# Reading an antibody interface through its side chains

The target is a DUF4102 domain-containing protein from Alphaproteobacteria.

Target sequence: MNRQFEIVGKSGARYRYTALEEDRFLPPAGANFVIARLTKEGPTVVYAGETDNLANQTWRKTLEKARETYRDAAVLTRLNVTRAVREAERVDLVAQHQPPLNG

Starting antibody Fv, with heavy (H:) and light (L:) chains each numbered sequentially: VH: QVQLVQSGAEVKKPGASVKVSCKAFGYTFTDSYIHWVRQAPGQGLEWVGWINPNSGDTRYAQKFQGRVTMTRDTSISTAYMELSRLRSDDTAVYYCARQYGEMPSGLDSWGQGTMVTVSS VL: DIQMTQSPSSVSASVGDRVTIACQASQYISIFLNWYQQRPGKAPQLLIYAASILQSGVPSRFSGSGSGTDFTLTINSLQPEDFATYYCQQFYGFPNTFGGGTKLEIK

Structure prediction before any mutation:
Amino acid sequence: MNRQFEIVGKSGARYRYTALEEDRFLPPAGANFVIARLTKEGPTVVYAGETDNLANQTWRKTLEKARETYRDAAVLTRLNVTRAVREAERVDLVAQHQPPLNG
Amino acid sequence: QVQLVQSGAEVKKPGASVKVSCKAFGYTFTDSYIHWVRQAPGQGLEWVGWINPNSGDTRYAQKFQGRVTMTRDTSISTAYMELSRLRSDDTAVYYCARQYGEMPSGLDSWGQGTMVTVSS
Amino acid sequence: DIQMTQSPSSVSASVGDRVTIACQASQYISIFLNWYQQRPGKAPQLLIYAASILQSGVPSRFSGSGSGTDFTLTINSLQPEDFATYYCQQFYGFPNTFGGGTKLEIK
């Protein structure tokens, strides 16, 4: 089951993210990702990142770190092939949500 | 193709109100913000405010607070800007412009503009 | 309000020239800066968003750079259709203020 969530950036843009469920195929493609707590009111962003290859699972170490404080933390992904756009989207989310794990 | 079509030119007397419409075509109206921007003759661009057509939420520049009201009718994909207690320095072209809601974009589509002239 | 200062206010150049237009914010705005082109009698058109990303359909001779408070629009190899007024706009805070404009004229 792939649940979708809307996450709003500082710019006002509304990004569609898909929760990463167990057994979901991870394409070798560029993506934005967030680590978030999934609450009744929606996702609370703990980390915002990007990768040029989602299949490399670069988010895994950060998820483990997040779960030390937020056991319910999950990964949400959004395919996005253009590096400049991925970085702009990441900055947009960081500015809006001030995620505790973004340094 | 995205298109914003605005209502026609208006001539008003000081103290009157004007309501400009902006009809959206070629996209899902509630997925993008609508901004209003004005330009006095020979001058630069001035941000008036925006509306989120999905929620109806608005933000206005301080100088227009209390005189401007932005609304929408989602059933006809139309945004409105009403400016009251008009003064001669409100004479300007008023643009509506779309902020595409799925990317950190700017104002990627603009209406043709509506000239509002305020004279006695 | 975040003030946006453009310089120069006008510039004369020839077809084929390189032109650089500057925009400075009165406070930190990250990458949340857009550039617009306005030809006489027409509505503005988006050229660049997020400081450096070209809008779809915009020629590659346009480029943007900067972050924080200092931003630059560069036009390489000017074409006749590039003679227009250019505006920056910040999208960091409300009101989403514009710069005063830079008029690019044919020499």

All structures and binding effects described here are computed predictions rather than measurements.

## The CDR3 and CDR1 loops

Problem: Could L:p.Tyr92Lys, in CDR-L3, weaken the interaction with the target?

Solution: Yes, it is predicted to weaken it. L:Tyr92 rests against target Lys10 and hydrogen-bonds to it through the backbone. The variant has no reliable modelled pose, but trading an aromatic ring for a positive charge beside another lysine plausibly brings repulsion. The starting design remains the running best.

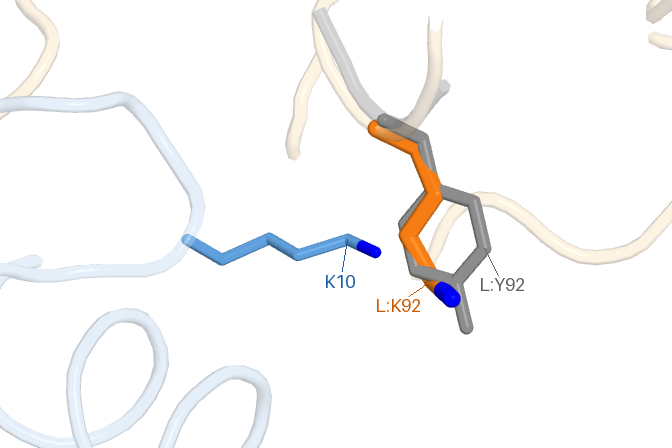
L:p.Tyr92Lys laid onto the earlier pose near target Lys10, with the old side chain gray, the new one orange and the target blue. Dashes in these pictures mark polar contacts in a single prediction; only those that persist from model to model count as bonds in the text.

Problem: Gain, loss or no change from L:p.Tyr92Ser at the same position?

Solution: A large predicted loss. Serine is uncharged, so repulsion cannot be the whole story here. Its placement is uncertain, but it is probably too small to replace the broad surface that tyrosine offers target Lys10.

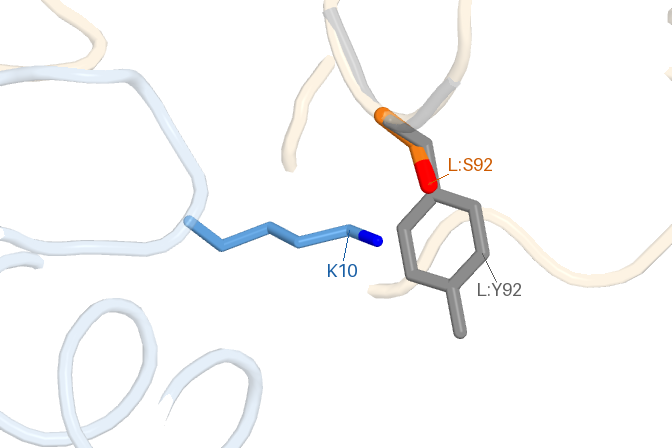
L:p.Tyr92Ser on the earlier pose, beside target Lys10.

Problem: Does H:p.Gln99Gly, in CDR-H3, improve recognition of the target?

Solution: No, predicted recognition worsens sharply. H:Gln99 hydrogen-bonds to the backbone of Ser11, in a target loop. No dependable pose emerges with glycine, which has no side chain to make that bond and may also loosen CDR-H3.

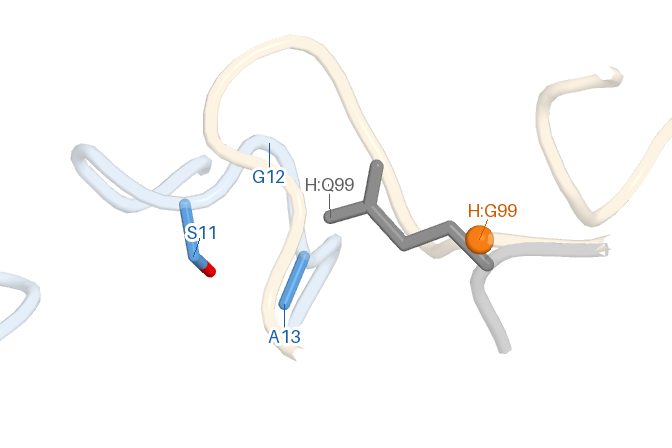
H:p.Gln99Gly on the earlier pose, with target Ser11, Gly12 and Ala13.

Problem: Is the CDR-L1 variant L:p.Phe32Lys a weaker or stronger partner for the target?

Solution: Much weaker, the prediction suggests. L:Phe32 lies against Val91, Asp92 and Ala95 on a target helix. Lysine might seem a match for the aspartate, yet the variant cannot be placed with confidence. This patch probably needs a broad nonpolar face more than an opposite charge.

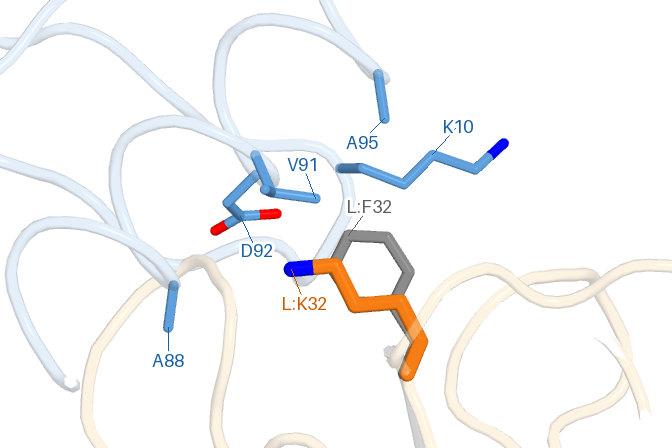
L:p.Phe32Lys on the earlier pose, near target Val91, Asp92 and Ala95.

Problem: Is the interaction likely to be reinforced by L:p.Tyr92Arg in CDR-L3?

Solution: No, it is expected to be badly undermined. Arginine has a flat end group, but unlike the tyrosine ring it would present a positive charge to target Lys10. With no trustworthy pose, that mismatch remains an inference.

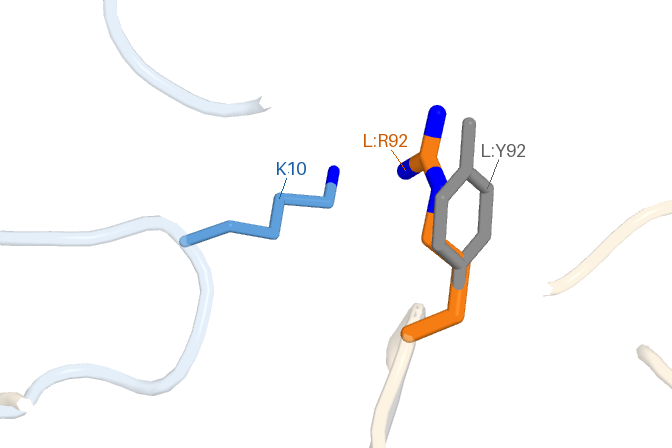
L:p.Tyr92Arg overlaid on the earlier pose, next to target Lys10.

Problem: Could H:p.Gln99Asn, in CDR-H3, weaken the interaction?

Solution: Yes, and greatly, according to the prediction. Asparagine keeps the amide but is one methylene shorter. The new geometry is unresolved, though the amide may simply fall short of the target Ser11 backbone that glutamine reaches.

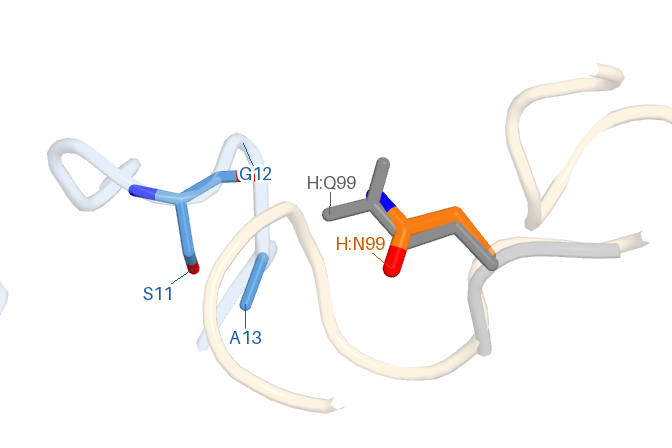
H:p.Gln99Asn on the earlier pose, facing target Ser11, Gly12 and Ala13.

Problem: Gain, loss or no change from H:p.Glu102Asp, further along CDR-H3?

Solution: A steep computed loss. H:Glu102 forms a salt bridge with target Arg16 and a backbone hydrogen bond to target Arg78. Aspartate preserves the charge but yields no convincing pose. Its shorter reach may make those contacts hard to satisfy together.

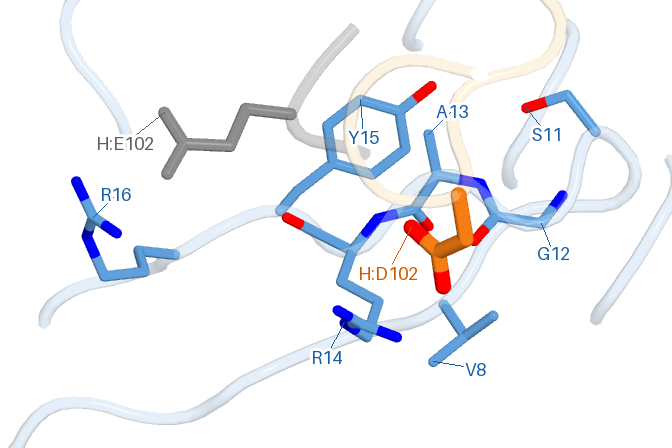
H:p.Glu102Asp on the earlier pose, near target Arg14, Tyr15 and Arg16.

Problem: Does H:p.Ser32Gln, in CDR-H1, confer better recognition?

Solution: No, modelled recognition worsens. H:Ser32 only grazes target Arg14, and the variant has no settled pose, so the contacts do not explain this result.

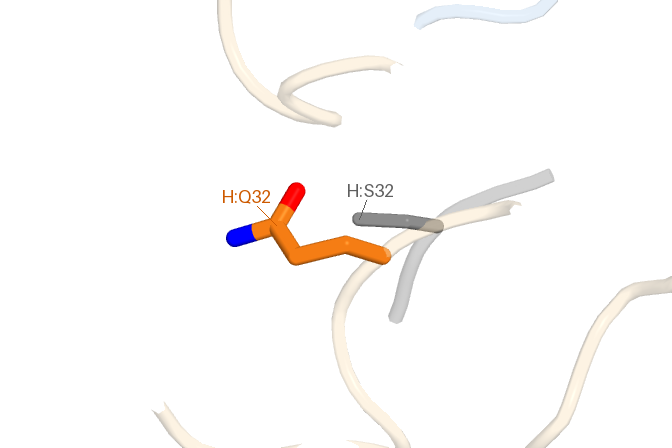
H:p.Ser32Gln, with no target residue close enough to draw.

Problem: Is the CDR-H3 variant H:p.Pro104Thr a weaker or stronger partner?

Solution: Far weaker, as predicted binding goes. H:Pro104 nestles against target Tyr15, Ala88 and Glu89, where a strand meets the helix. Threonine's contacts are uncertain, but its hydroxyl may be a poor fit where a nonpolar ring sat. The starting design is still the running best.

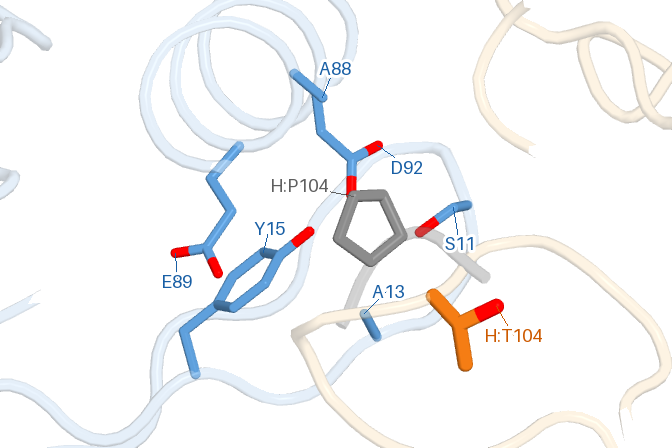
H:p.Pro104Thr on the earlier pose, among target Tyr15, Ala88 and Glu89.

## The target loop and strand from Lys10 to Arg14

Problem: Is H:p.Gly101Val, in CDR-H3, likely to reinforce the interaction?

Solution: Yes, it is predicted to reinforce it greatly, and the variant becomes the running best. Valine keeps glycine's backbone-to-backbone hydrogen bond with target Arg14 and adds packing against that residue. Its branched side chain may also favor the extended shape suited to pairing with a strand.

Elsewhere, L:Phe32 gains contact with target Ser11. Backbone hydrogen bonds disappear from H:Thr30 and H:Asp31 to target Arg14, and from L:Tyr92 to target Lys10, so a design can improve even while shedding hydrogen bonds.

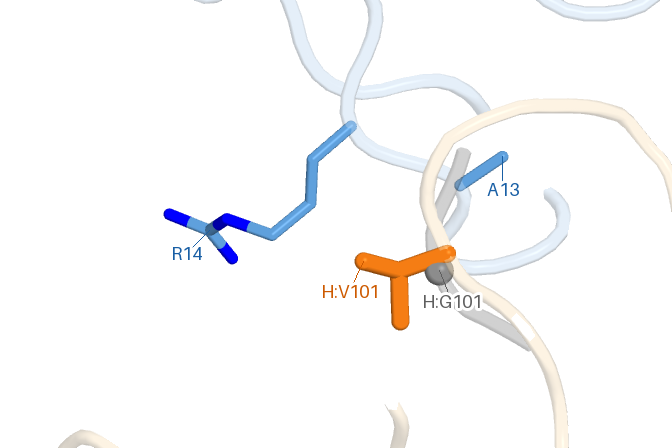
H:p.Gly101Val beside target Ala13 and Arg14.

Problem: With H:Val101 carried forward, could L:p.Tyr92Gln weaken the interaction?

Solution: Yes, a marked weakening is expected. Tyrosine in CDR-L3 still leans on target Lys10 in the running best, whereas glutamine hardly reaches it. Since the backbone bond is already absent, the result points to the ring's packing as valuable in itself.

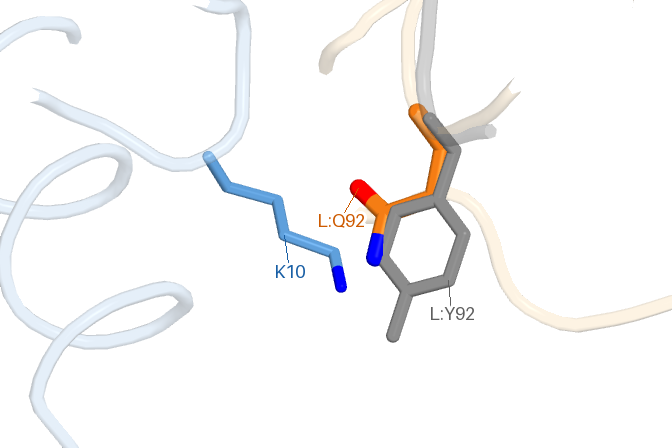
L:p.Tyr92Gln next to target Lys10.

Problem: Gain, loss or no change from L:p.Tyr92Arg on this new background?

Solution: Again a large predicted loss, with no reliable pose. The altered heavy chain apparently cannot compensate for removing the ring from target Lys10 and putting a like charge nearby.

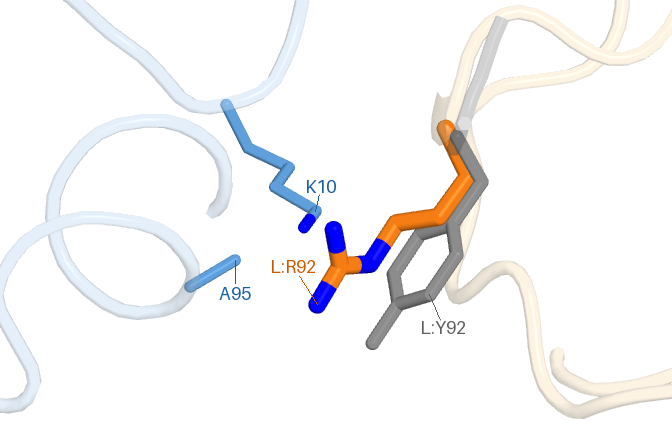
L:p.Tyr92Arg on the earlier pose, with target Lys10 and Ala95.

Problem: Does H:p.Gln99Ser, in CDR-H3, improve recognition?

Solution: No, computed recognition falls steeply, and the binding geometry becomes uncertain. Serine can form hydrogen bonds but probably cannot span the distance to the target Ser11 backbone. Glycine, asparagine and serine are all shorter than glutamine, which suggests that reach matters here.

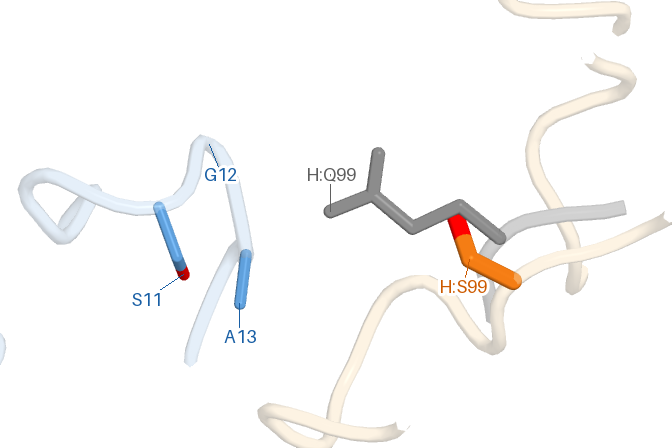
H:p.Gln99Ser with target Ser11, Gly12 and Ala13.

Problem: Is the CDR-L3 variant L:p.Gly93Asp a weaker or stronger partner?

Solution: Stronger, the model indicates, and it becomes the running best. Glycine has no consistent contact with the target, while aspartate forms a salt bridge with target Lys10. Neighboring L:Tyr92 also regains its backbone hydrogen bond to that lysine. The negative charge plausibly steadies the lysine's tip while the ring supports its hydrocarbon stem.

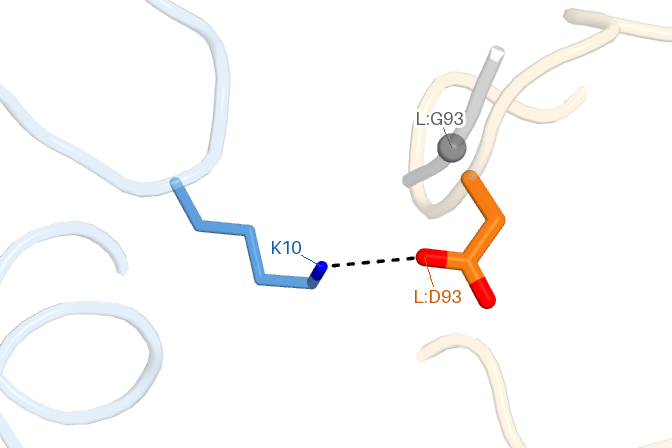
L:p.Gly93Asp beside target Lys10.

Problem: With L:Asp93 also retained, is H:p.Tyr33Trp in CDR-H1 likely to reinforce the interaction?

Solution: No, it is predicted to undermine it severely. H:Tyr33 both presses against target Gly12 and hydrogen-bonds to its backbone. Tryptophan keeps the packing but loses the bond, suggesting that a larger ring cannot stand in for a well-placed hydroxyl.

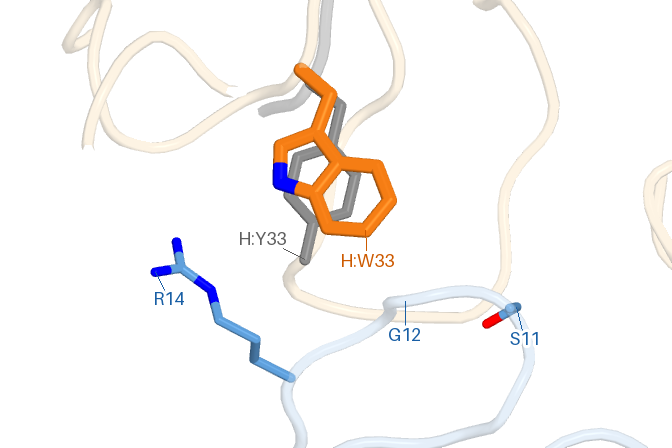
H:p.Tyr33Trp near target Ser11, Gly12 and Arg14.

Problem: Could H:p.Val101Leu, in CDR-H3, weaken the interaction?

Solution: Unlikely; predicted binding stays similar. Leucine preserves the backbone pairing with target Arg14 but packs against target Ala13 instead. Meanwhile H:Tyr33 loses its bond to target Gly12, and L:Phe32 its contact with target Ser11. The new packing may offset these losses, though the contacts do not settle the matter. The running best keeps valine.

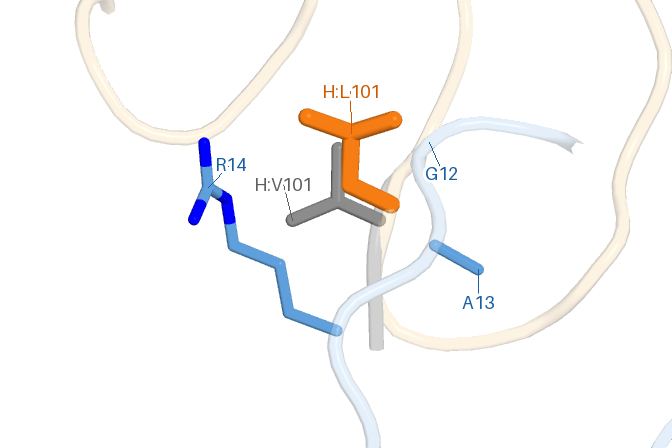
H:p.Val101Leu alongside target Gly12, Ala13 and Arg14.

## The face of the target helix

Problem: Gain, loss or no change from L:p.Ile31Val in CDR-L1?

Solution: A predicted loss, so isoleucine stays. L:Ile31 covers target Ala88 and Val91, whereas valine only brushes the latter. Both side chains are branched and nonpolar, so isoleucine's extra carbon probably closes the gap to the helix.

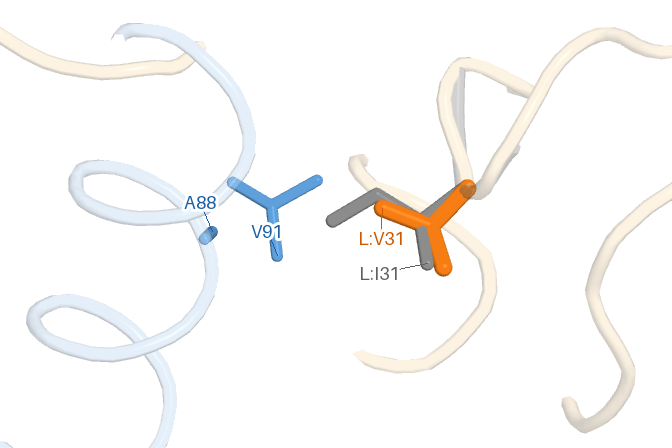
L:p.Ile31Val facing target Ala88 and Val91.

Problem: Does H:p.Pro104Ile, in CDR-H3, confer improved recognition?

Solution: Yes, modelled recognition improves, and the swap is kept. In the running best, proline contacts target Tyr15 and Glu89. Isoleucine instead lies along target Ala88, Glu89 and Asp92 and adds a backbone hydrogen bond to Glu89, while L:Phe91 gains contact with target Ser11.

Replacing proline frees a backbone NH to donate a bond. Threonine has that NH too, yet fares badly on the starting background, so isoleucine's larger nonpolar surface probably matters as well.

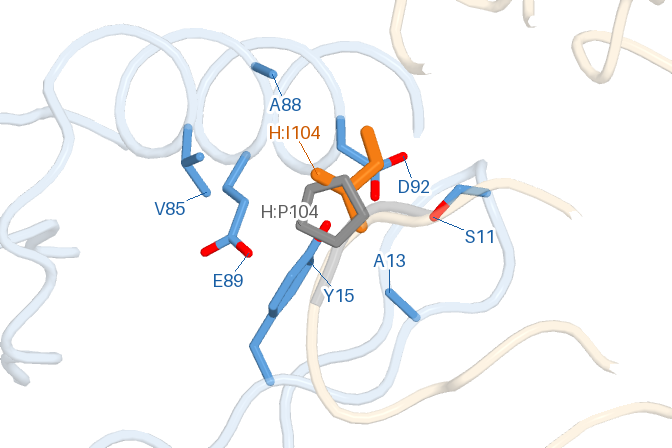
H:p.Pro104Ile among target Tyr15, Ala88, Glu89 and Asp92.

## The whole interface

The best design overall carries H:p.Gly101Val/H:p.Pro104Ile/L:p.Gly93Asp. It is predicted to bind far better than the start, with a confidently modelled interface.

Final sequence: VH: QVQLVQSGAEVKKPGASVKVSCKAFGYTFTDSYIHWVRQAPGQGLEWVGWINPNSGDTRYAQKFQGRVTMTRDTSISTAYMELSRLRSDDTAVYYCARQYVEMISGLDSWGQGTMVTVSS VL: DIQMTQSPSSVSASVGDRVTIACQASQYISIFLNWYQQRPGKAPQLLIYAASILQSGVPSRFSGSGSGTDFTLTINSLQPEDFATYYCQQFYDFPNTFGGGTKLEIK

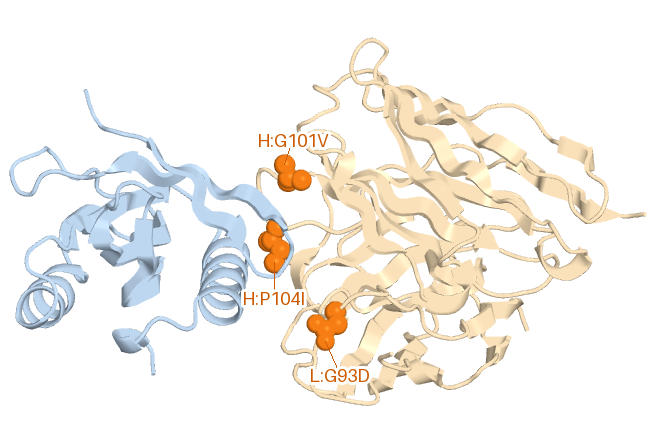
The final complex, with the target pale blue, the binder pale orange and side chains that differ from the start as orange spheres.

Along the target's loop and strand, the predictions favor side chains that reach exposed backbone: H:Gln99 for Ser11 and H:Tyr33 for Gly12. They prefer valine or leucine at H:101, where the backbone pairs with target Arg14. Around target Lys10, they favor the aromatic ring of L:Tyr92 beside the negative charge of L:Asp93.

On the target helix, they favor ample nonpolar side chains: H:Ile104, L:Ile31 and L:Phe32. L:Ile53 also contacts target Ala84 and Val85, although no variant tests it. Glutamate is preferred to aspartate at H:102, but the final model shows only its backbone bond to target Arg78, leaving the importance of the initial salt bridge uncertain.

The predictions argue against positive charge at L:92 or L:32, smaller polar residues at L:92, threonine at H:104, and greater bulk at H:32 or H:33. They also disfavor shortening H:Gln99, H:Glu102 or L:Ile31, even when the chemistry is conserved.